The target is a transcriptional regulator of the AraC family from *Hymenobacter roseosalivarius*.

Target sequence: MADNAHLTNTPELTGTLERLIHLSQETHASKDVLASFTLQELLIRLMQTQARQLIFHNYAQHLSTHRFAHVVQYIKHHLTEQITVEKLSELACMSKATFFRLFKREFGLTPVEYVIQERLAEAKRLLRNPLTTVADVCFRAGFNNTNYFQSLIKKYEGITPGLYKKRCW

Starting minibinder: MSDKEEIKERLREFVGEIEKKHKDKIIKLLYILVKDILGIEEDPEEIEELLEFIFDLIVELID

Here is the predicted structure of the unmutated complex.
């Protein structure tokens, strides 16, 4: 609940909220129409408080995540190809600088690091198959150099791909 | 369950019912507010998710 903010309660906001609560307990024909008006007023009053910033920060985060869903899909379907920041930024409809900054903020990783992590995840999945070789896994996961691949697995897993494969058995 | 948690649950349910019955009006208002505050002319995307977040904030005002 990282978005639970300390909201400034104004008399207008508090009063509108109390009316909505009271309406929830009433039983008459006008209840629904009055509740609709009261809820609409409550929305407006929220936008007049510090909650405005929290609401639109959350909205901006949702929009950013939505656009990056397309980028993430592209990465997953093109692991065996060269993936450039230029191409990813084009998919996100952003400059490279803006894309790099916003992607890192959203995912906690640079785009290059994210691609590496996706390829490592695919490699680990492939290593569970006893019939695969380390060299085959390397290329099928989208790496083009087995020495580099082995150093990355060791960096992130602490052991070689061969040992990792052996431990899955 | 505390009295406040019970009130929160009832309010969340009530607001959900109002939203279902008057969805077009509430969503139209939210479009106007978002466009005005963000200075954009296009209809905002993902407006239902934003509304759900706002409803959660409304419920959390009960303290």

The structures and the effects on binding described here are all computed, and none of them has been measured in an experiment.

The first variant carries I7S + F14L + L29Y + P44A. In the parent sequence, Phe14 on helix 1 lies against the target's Leu20, Leu23, Ser24, Lys31 and Ala35, while Ile7 lightly touches Ile21. Leu29 on helix 2 covers Gln40, Leu43 and Ile44, and Pro44 on helix 3 meets Tyr59. The variant ranks far lower, and the parent sequence stays. The model finds no reliable placement for it, so there are no new contacts to compare. Leucine fills less space than phenylalanine at position 14, which may contribute, but the four mutations cannot be separated.

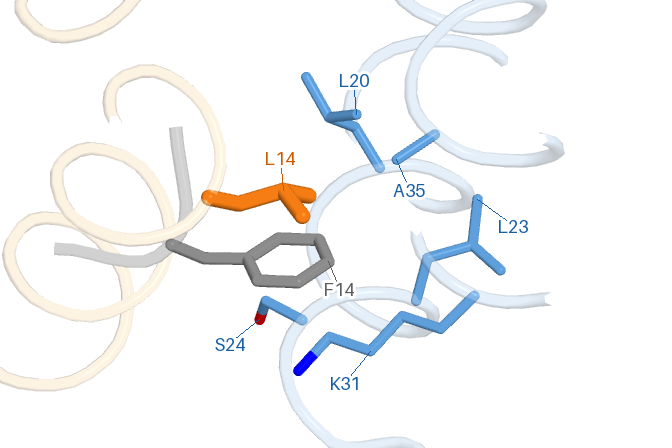
F14L with the target's Leu20, Leu23, Ser24, Lys31 and Ala35; the old side chain is gray, the new one orange and the target blue. Throughout, dashed lines are the polar contacts of just the one model drawn; the description keeps to bonds found in a majority of the models.

Next comes L11M + K25R + L29F + L38Y. Leu11 touches the target's Leu20 and Ile21, Lys25 grazes Gln40, Leu29 covers Gln40, Leu43 and Ile44, and Leu38, in a loop, meets Phe56 and Tyr59. This variant is predicted to weaken binding, so the parent sequence is kept. Met11 adds Ser24, Arg25 hydrogen-bonds to Ser36, and Phe29 keeps its predecessor's contacts, but Tyr38 moves to Met47 and Arg52. The whole binder shifts, and Val34 loses Tyr59. The local gains apparently don't repay the shift, though no single mutation can be blamed.

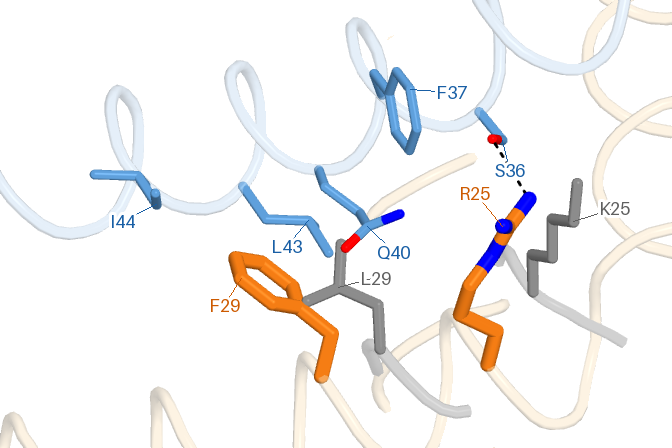
L29F and K25R with the target's Ser36, Phe37, Gln40, Leu43 and Ile44.

L11Y + I37T changes helices 1 and 2. Leu11 rests on the target's Leu20 and Ile21, and Ile37 on Met47, Arg52 and Phe56. The pair is computed to be unfavorable, and neither mutation is carried forward. Tyr11 reaches Leu17 and Leu20 but leaves Ile21, and Thr37 loses Met47. Elsewhere, Glu46 swaps its hydrogen bond with His66 for a salt bridge with Arg67. One likely factor is tyrosine's polar hydroxyl, a poor match for a greasy patch.

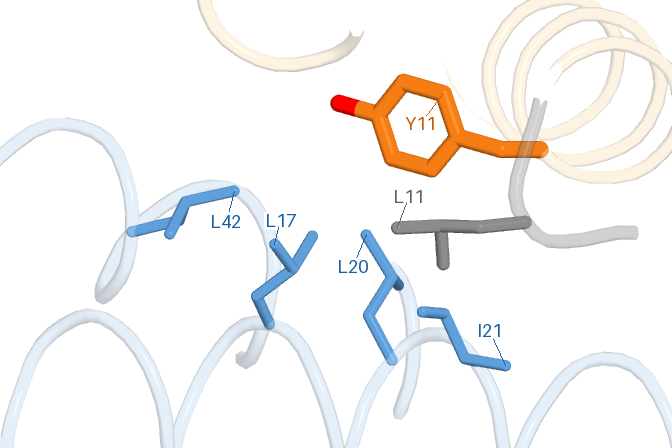
L11Y with the target's Leu17, Leu20, Ile21 and Leu42.

In L29F + I37M + E46D + L50F, the old Leu29 covers the target's Gln40, Leu43 and Ile44, and Ile37 touches Met47, Arg52 and Phe56. On helix 3, Glu46 hydrogen-bonds to His66 and Leu50 sits against Ile55 and Tyr59. The variant ranks far lower, leaving the parent sequence unchanged. Its placement is again unreliable. Phe29 held all its contacts in an earlier variant, so it is probably not the whole cause, but the contacts don't say what is.

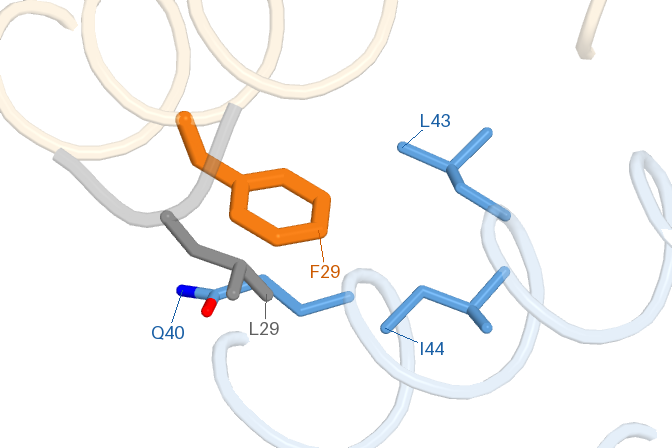
L29F with the target's Gln40, Leu43 and Ile44.

L57I + E60K falls near the end of helix 3, where Leu57 touches the target's Ile55 and Glu60 only grazes Asn4. The variant ranks level with the parent sequence, which is retained. Ile57 reaches Leu46, Leu54 and Ile55, while Lys60 has no lasting contact. Leucine and isoleucine are alike in size and greasiness, which probably explains the small effect.

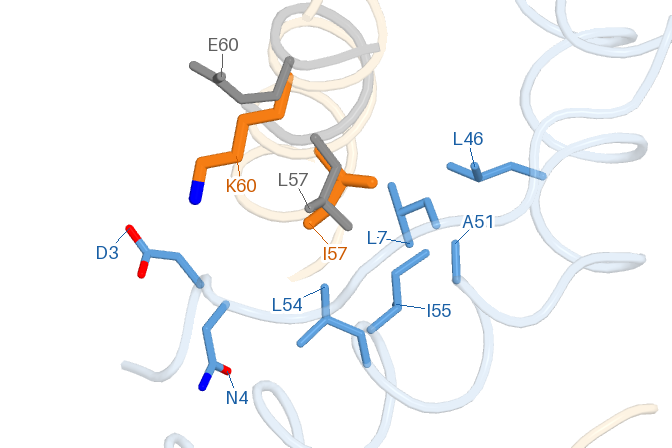
L57I and E60K with the target's Asp3, Asn4, Leu7, Leu46, Ala51, Leu54 and Ile55.

L11E + F53W + I54L + I62L alters both ends of the binder. Leu11 contacts the target's Leu20 and Ile21; Phe53 contacts Leu54, Ile55 and Asn58; Ile54 contacts Ile55; and Ile62 contacts Ile21. Together the mutations are computed to be strongly unfavorable, and the parent sequence stands. No dependable placement emerges. A charged glutamate facing leucine and isoleucine is a plausible culprit, but the other three changes are not cleared.

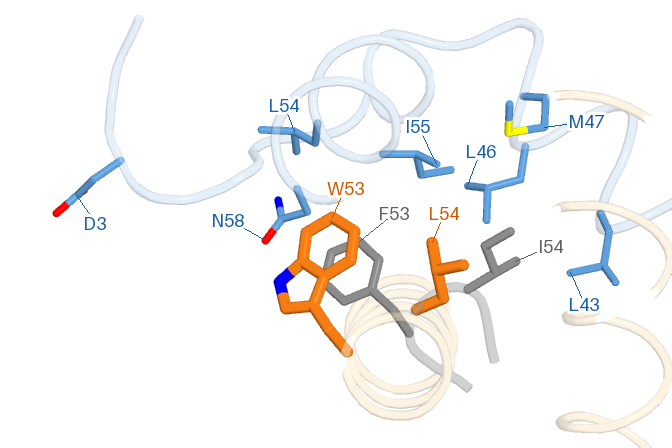
F53W and I54L with the target's Asp3, Leu43, Leu46, Met47, Leu54, Ile55 and Asn58.

E45W + L61Q is confined to helix 3. Glu45 makes a hydrogen bond to the target's Tyr59 through its backbone, and Leu61 nestles among Leu7, Leu13 and Leu17. This variant ranks lower and is dropped. Trp45 keeps the backbone hydrogen bond, but Gln61 retains only Leu7, and Glu46 loses its hydrogen bond to His66. Polar glutamine probably suits a cluster of leucines less well than leucine does.

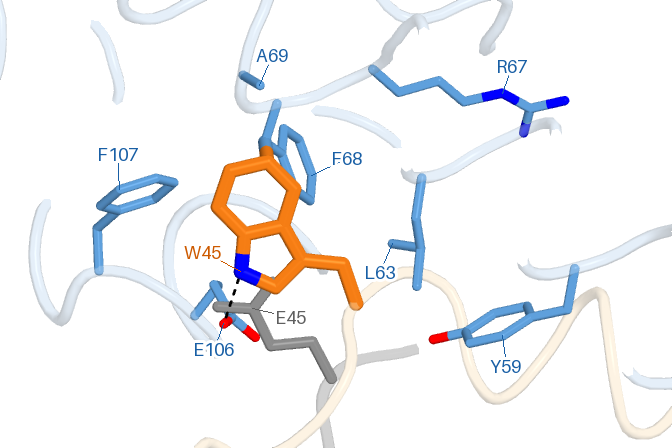
E45W with the target's Tyr59, Leu63, Arg67, Phe68, Ala69, Glu106 and Phe107.

F55V + E60K removes a phenylalanine that touches the target's Leu39 and a glutamate that grazes Asn4. The predicted effect is close to nil, so the parent sequence remains. Neither Val55 nor Lys60 has a lasting contact. However, Ile26 now touches Leu39 and Gln40, and Leu30 touches Leu43, which may make up for the lost phenylalanine.

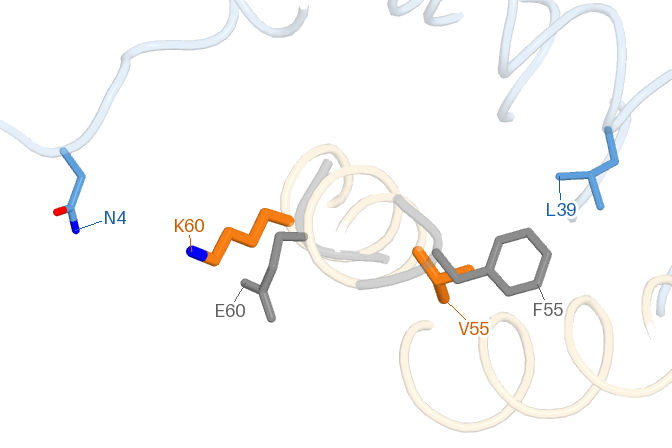
F55V and E60K with the target's Asn4 and Leu39.

I54M + E60Q also changes helix 3, where Ile54 touches only the target's Ile55 and Glu60 grazes Asn4. The variant ranks higher, and both mutations enter the parent sequence. Met54 reaches Leu43, Leu46, Met47 and Ile55, while Gln60 touches nothing lasting. The longer, greasy methionine is the likelier source of the gain, though the two mutations are never tested apart.

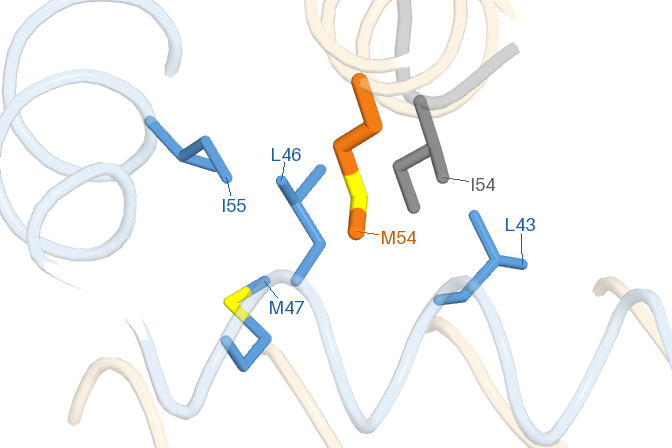
I54M with the target's Leu43, Leu46, Met47 and Ile55.

L11F + V15M + E19A + L38G is built on that new parent. Leu11 touches the target's Leu20 and Ile21, Val15 touches Leu39, Glu19 touches nothing, and Leu38 now meets Met47 and Phe56. The group is predicted to strengthen binding, and all four mutations are carried forward. Phe11 spans Leu17, Leu20 and Ile21, and Met15 adds Leu20 to Leu39. Ala19 grazes Leu39, while Gly38 makes no contact. The larger greasy side chains at 11 and 15 plausibly help, but the group cannot be divided.

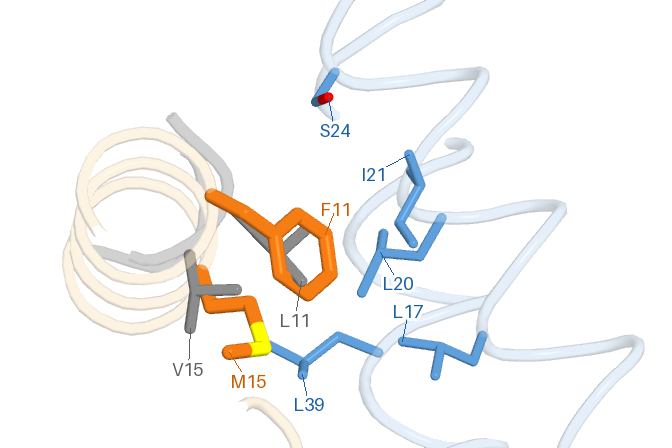
L11F and V15M with the target's Leu17, Leu20, Ile21, Ser24 and Leu39.

E45Q + E46L + F55M + I58R returns to helix 3. Glu45 grazes the target's His66; Glu46 touches Leu63 and His66 and hydrogen-bonds to the latter; Phe55 meets Leu39; and Ile58 meets Leu42 and Leu46. The variant ranks far lower, and the parent sequence is kept. Its placement is unreliable. Putting arginine's charge against two leucines may be costly, but that remains one suspect among four.

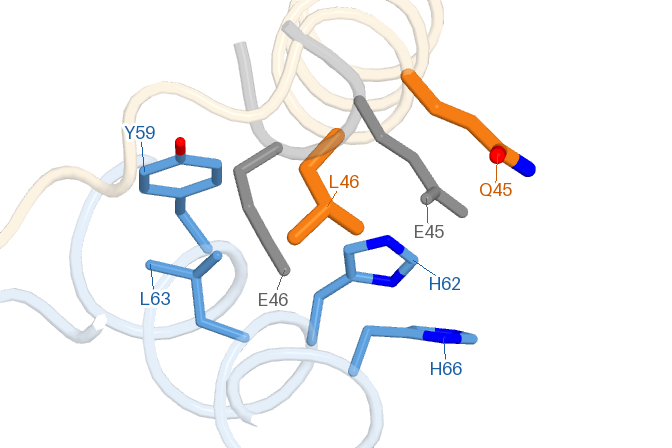
E46L and E45Q with the target's Tyr59, His62, Leu63 and His66.

In I18T + I37N, Ile18 borders the target's Asp32, Ala35, Ser36 and Leu39, and Ile37 borders Phe56 and Tyr59. The variant ranks about level, so neither mutation is adopted. Thr18 gives up only Asp32. Asn37 loses Tyr59 but gains a hydrogen bond to Arg52, which may offset the lost greasy contact.

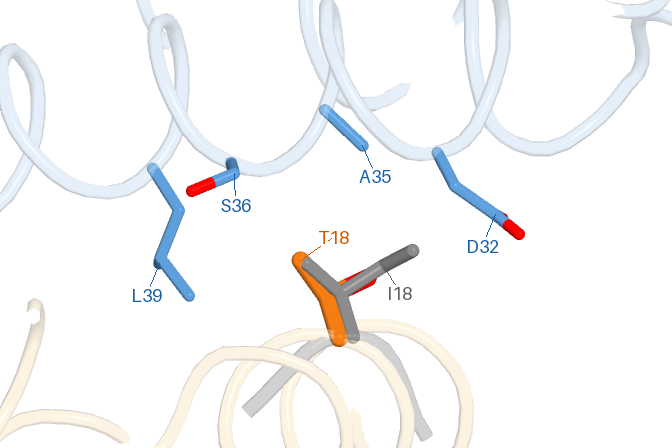
I18T with the target's Asp32, Ala35, Ser36 and Leu39.

L33R + L51A affects two leucines that both touch the target's Leu43, with Leu33 also reaching Met47. The change is computed to be unfavorable, and the parent sequence stays. Arg33 contacts Ile44 and Met47, Ala51 contacts nothing, and the binder shifts. His22 loses its hydrogen bond to the backbone of Asp32. Alanine is probably too small to replace leucine's contact, though arginine may share the blame.

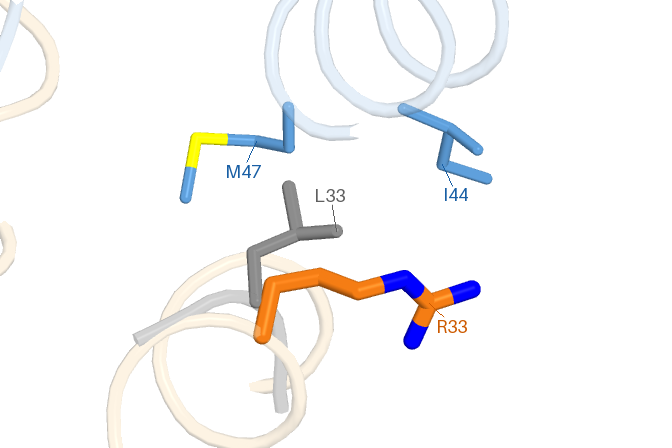
L33R with the target's Ile44 and Met47, the old binder being laid onto the new pose.

M15V + I37W + E45H + I58M starts from Met15 on the target's Leu20 and Leu39, Ile37 on Phe56 and Tyr59, Glu45 grazing His66, and Ile58 on Leu42 and Leu46. It ranks level, and the parent sequence is unchanged. Val15 keeps both contacts, His45 has none, and Met58 adds Leu39 and Leu43. Trp37 spreads over Met47, Arg52, Ile55, Phe56 and Tyr59, but Val34 and Leu50 lose Tyr59, so the gains may simply be cancelled.

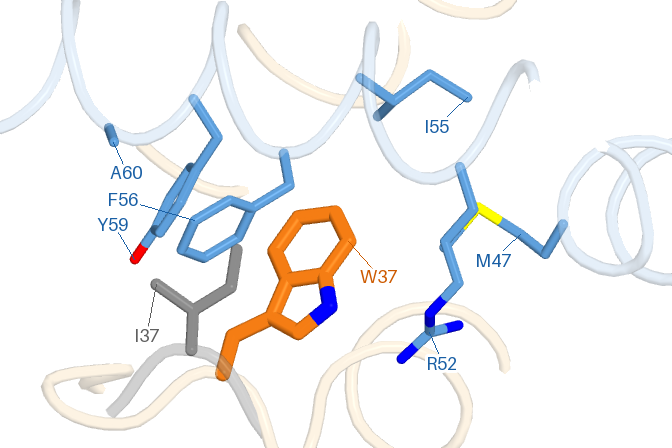
I37W with the target's Met47, Arg52, Ile55, Phe56, Tyr59 and Ala60.

I40L + E42L changes a loop whose two old side chains touch nothing on the target. The predicted ranking hardly moves, and the parent sequence is retained. Leu40 meets Phe56, Ala60 and Gln61, and Leu42 meets Leu63 and Ser64. Meanwhile, Val34 and Ile37 lose Tyr59, and Leu33 loses Leu43, which may balance the new contacts.

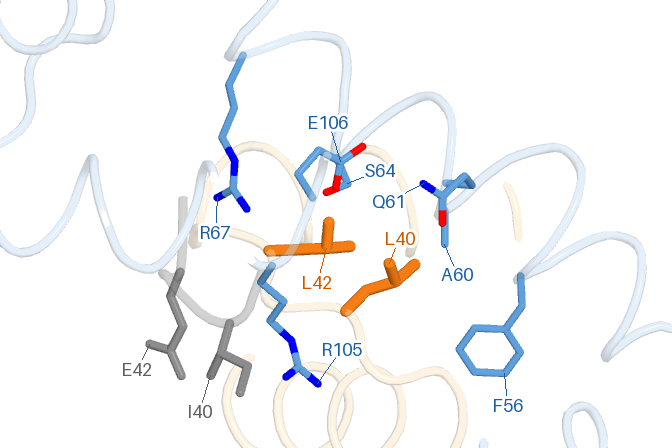
I40L and E42L with the target's Phe56, Ala60, Gln61, Ser64, Arg67, Arg105 and Glu106, the old binder being laid onto the new pose.

E45N + F55L replaces a glutamate that grazes the target's His66 and a phenylalanine that touches Leu39. This variant also ranks level and is not adopted. Asn45 touches nothing lasting, and Leu55 only grazes Leu39. Both old contacts were small, so little was probably at stake.

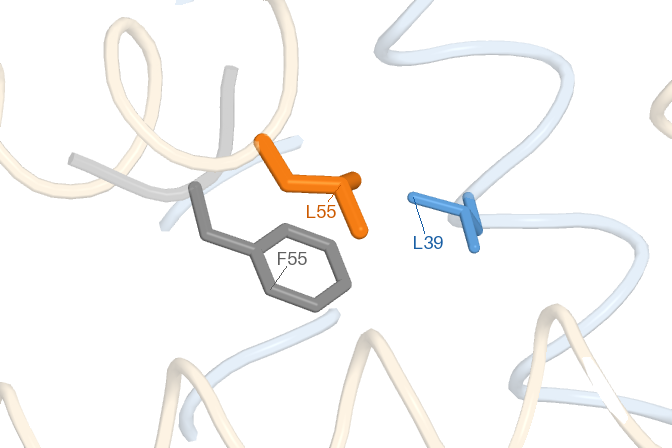
F55L with the target's Leu39.

The best design overall is therefore the parent sequence carrying L11F + V15M + E19A + L38G + I54M + E60Q, which ranks far higher than the starting minibinder.

Final minibinder: MSDKEEIKERFREFMGEIAKKHKDKIIKLLYILVKDIGGIEEDPEEIEELLEFMFDLIVQLID

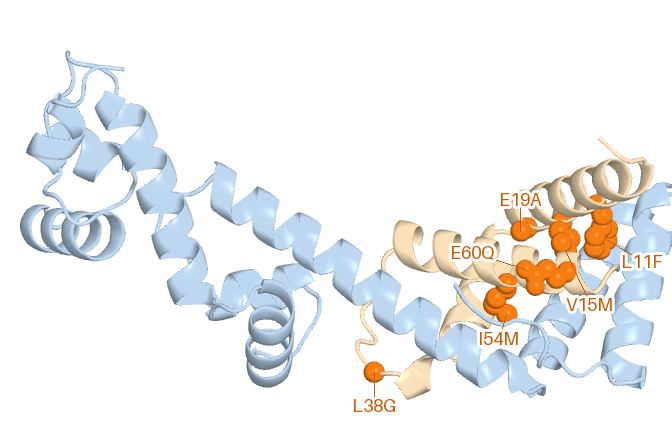
The whole final complex, with the target pale blue, the binder pale orange and the side chains that differ from the start shown as orange spheres.

The predictions favor a binder that covers this target's greasy helical surface with greasy side chains of the right size. At position 11, phenylalanine belongs to a favorable group, whereas methionine, tyrosine and glutamate all appear in unfavorable ones. At 54, methionine looks best, reaching the target's Leu43, Leu46, Met47 and Ile55. Leucines at 29, 33, 51 and 61 are worth keeping, since every variant that replaces one ranks lower, always alongside other changes. Phe14 also merits keeping, with the same doubt.

Some positions are forgiving. Position 15 accepts valine or methionine, 57 leucine or isoleucine, and 18 isoleucine or threonine. Position 55 tolerates valine or leucine, and 58 tolerates methionine. Position 37 takes isoleucine, asparagine or tryptophan without a clear change, and position 60, at the edge, seems to matter little.

A few polar contacts complete the interface: Lys21 with the target's Asp32, Asp36 with Arg52, Glu46 with His66 and Glu49 with His62. Only Glu46 was varied, and both groups replacing it rank far lower, so keeping it is prudent. The main things to avoid are charge facing the target's leucines, as in the groups with Glu11, Arg33 or Arg58, and new contacts that pull neighboring side chains off Tyr59 or Leu43.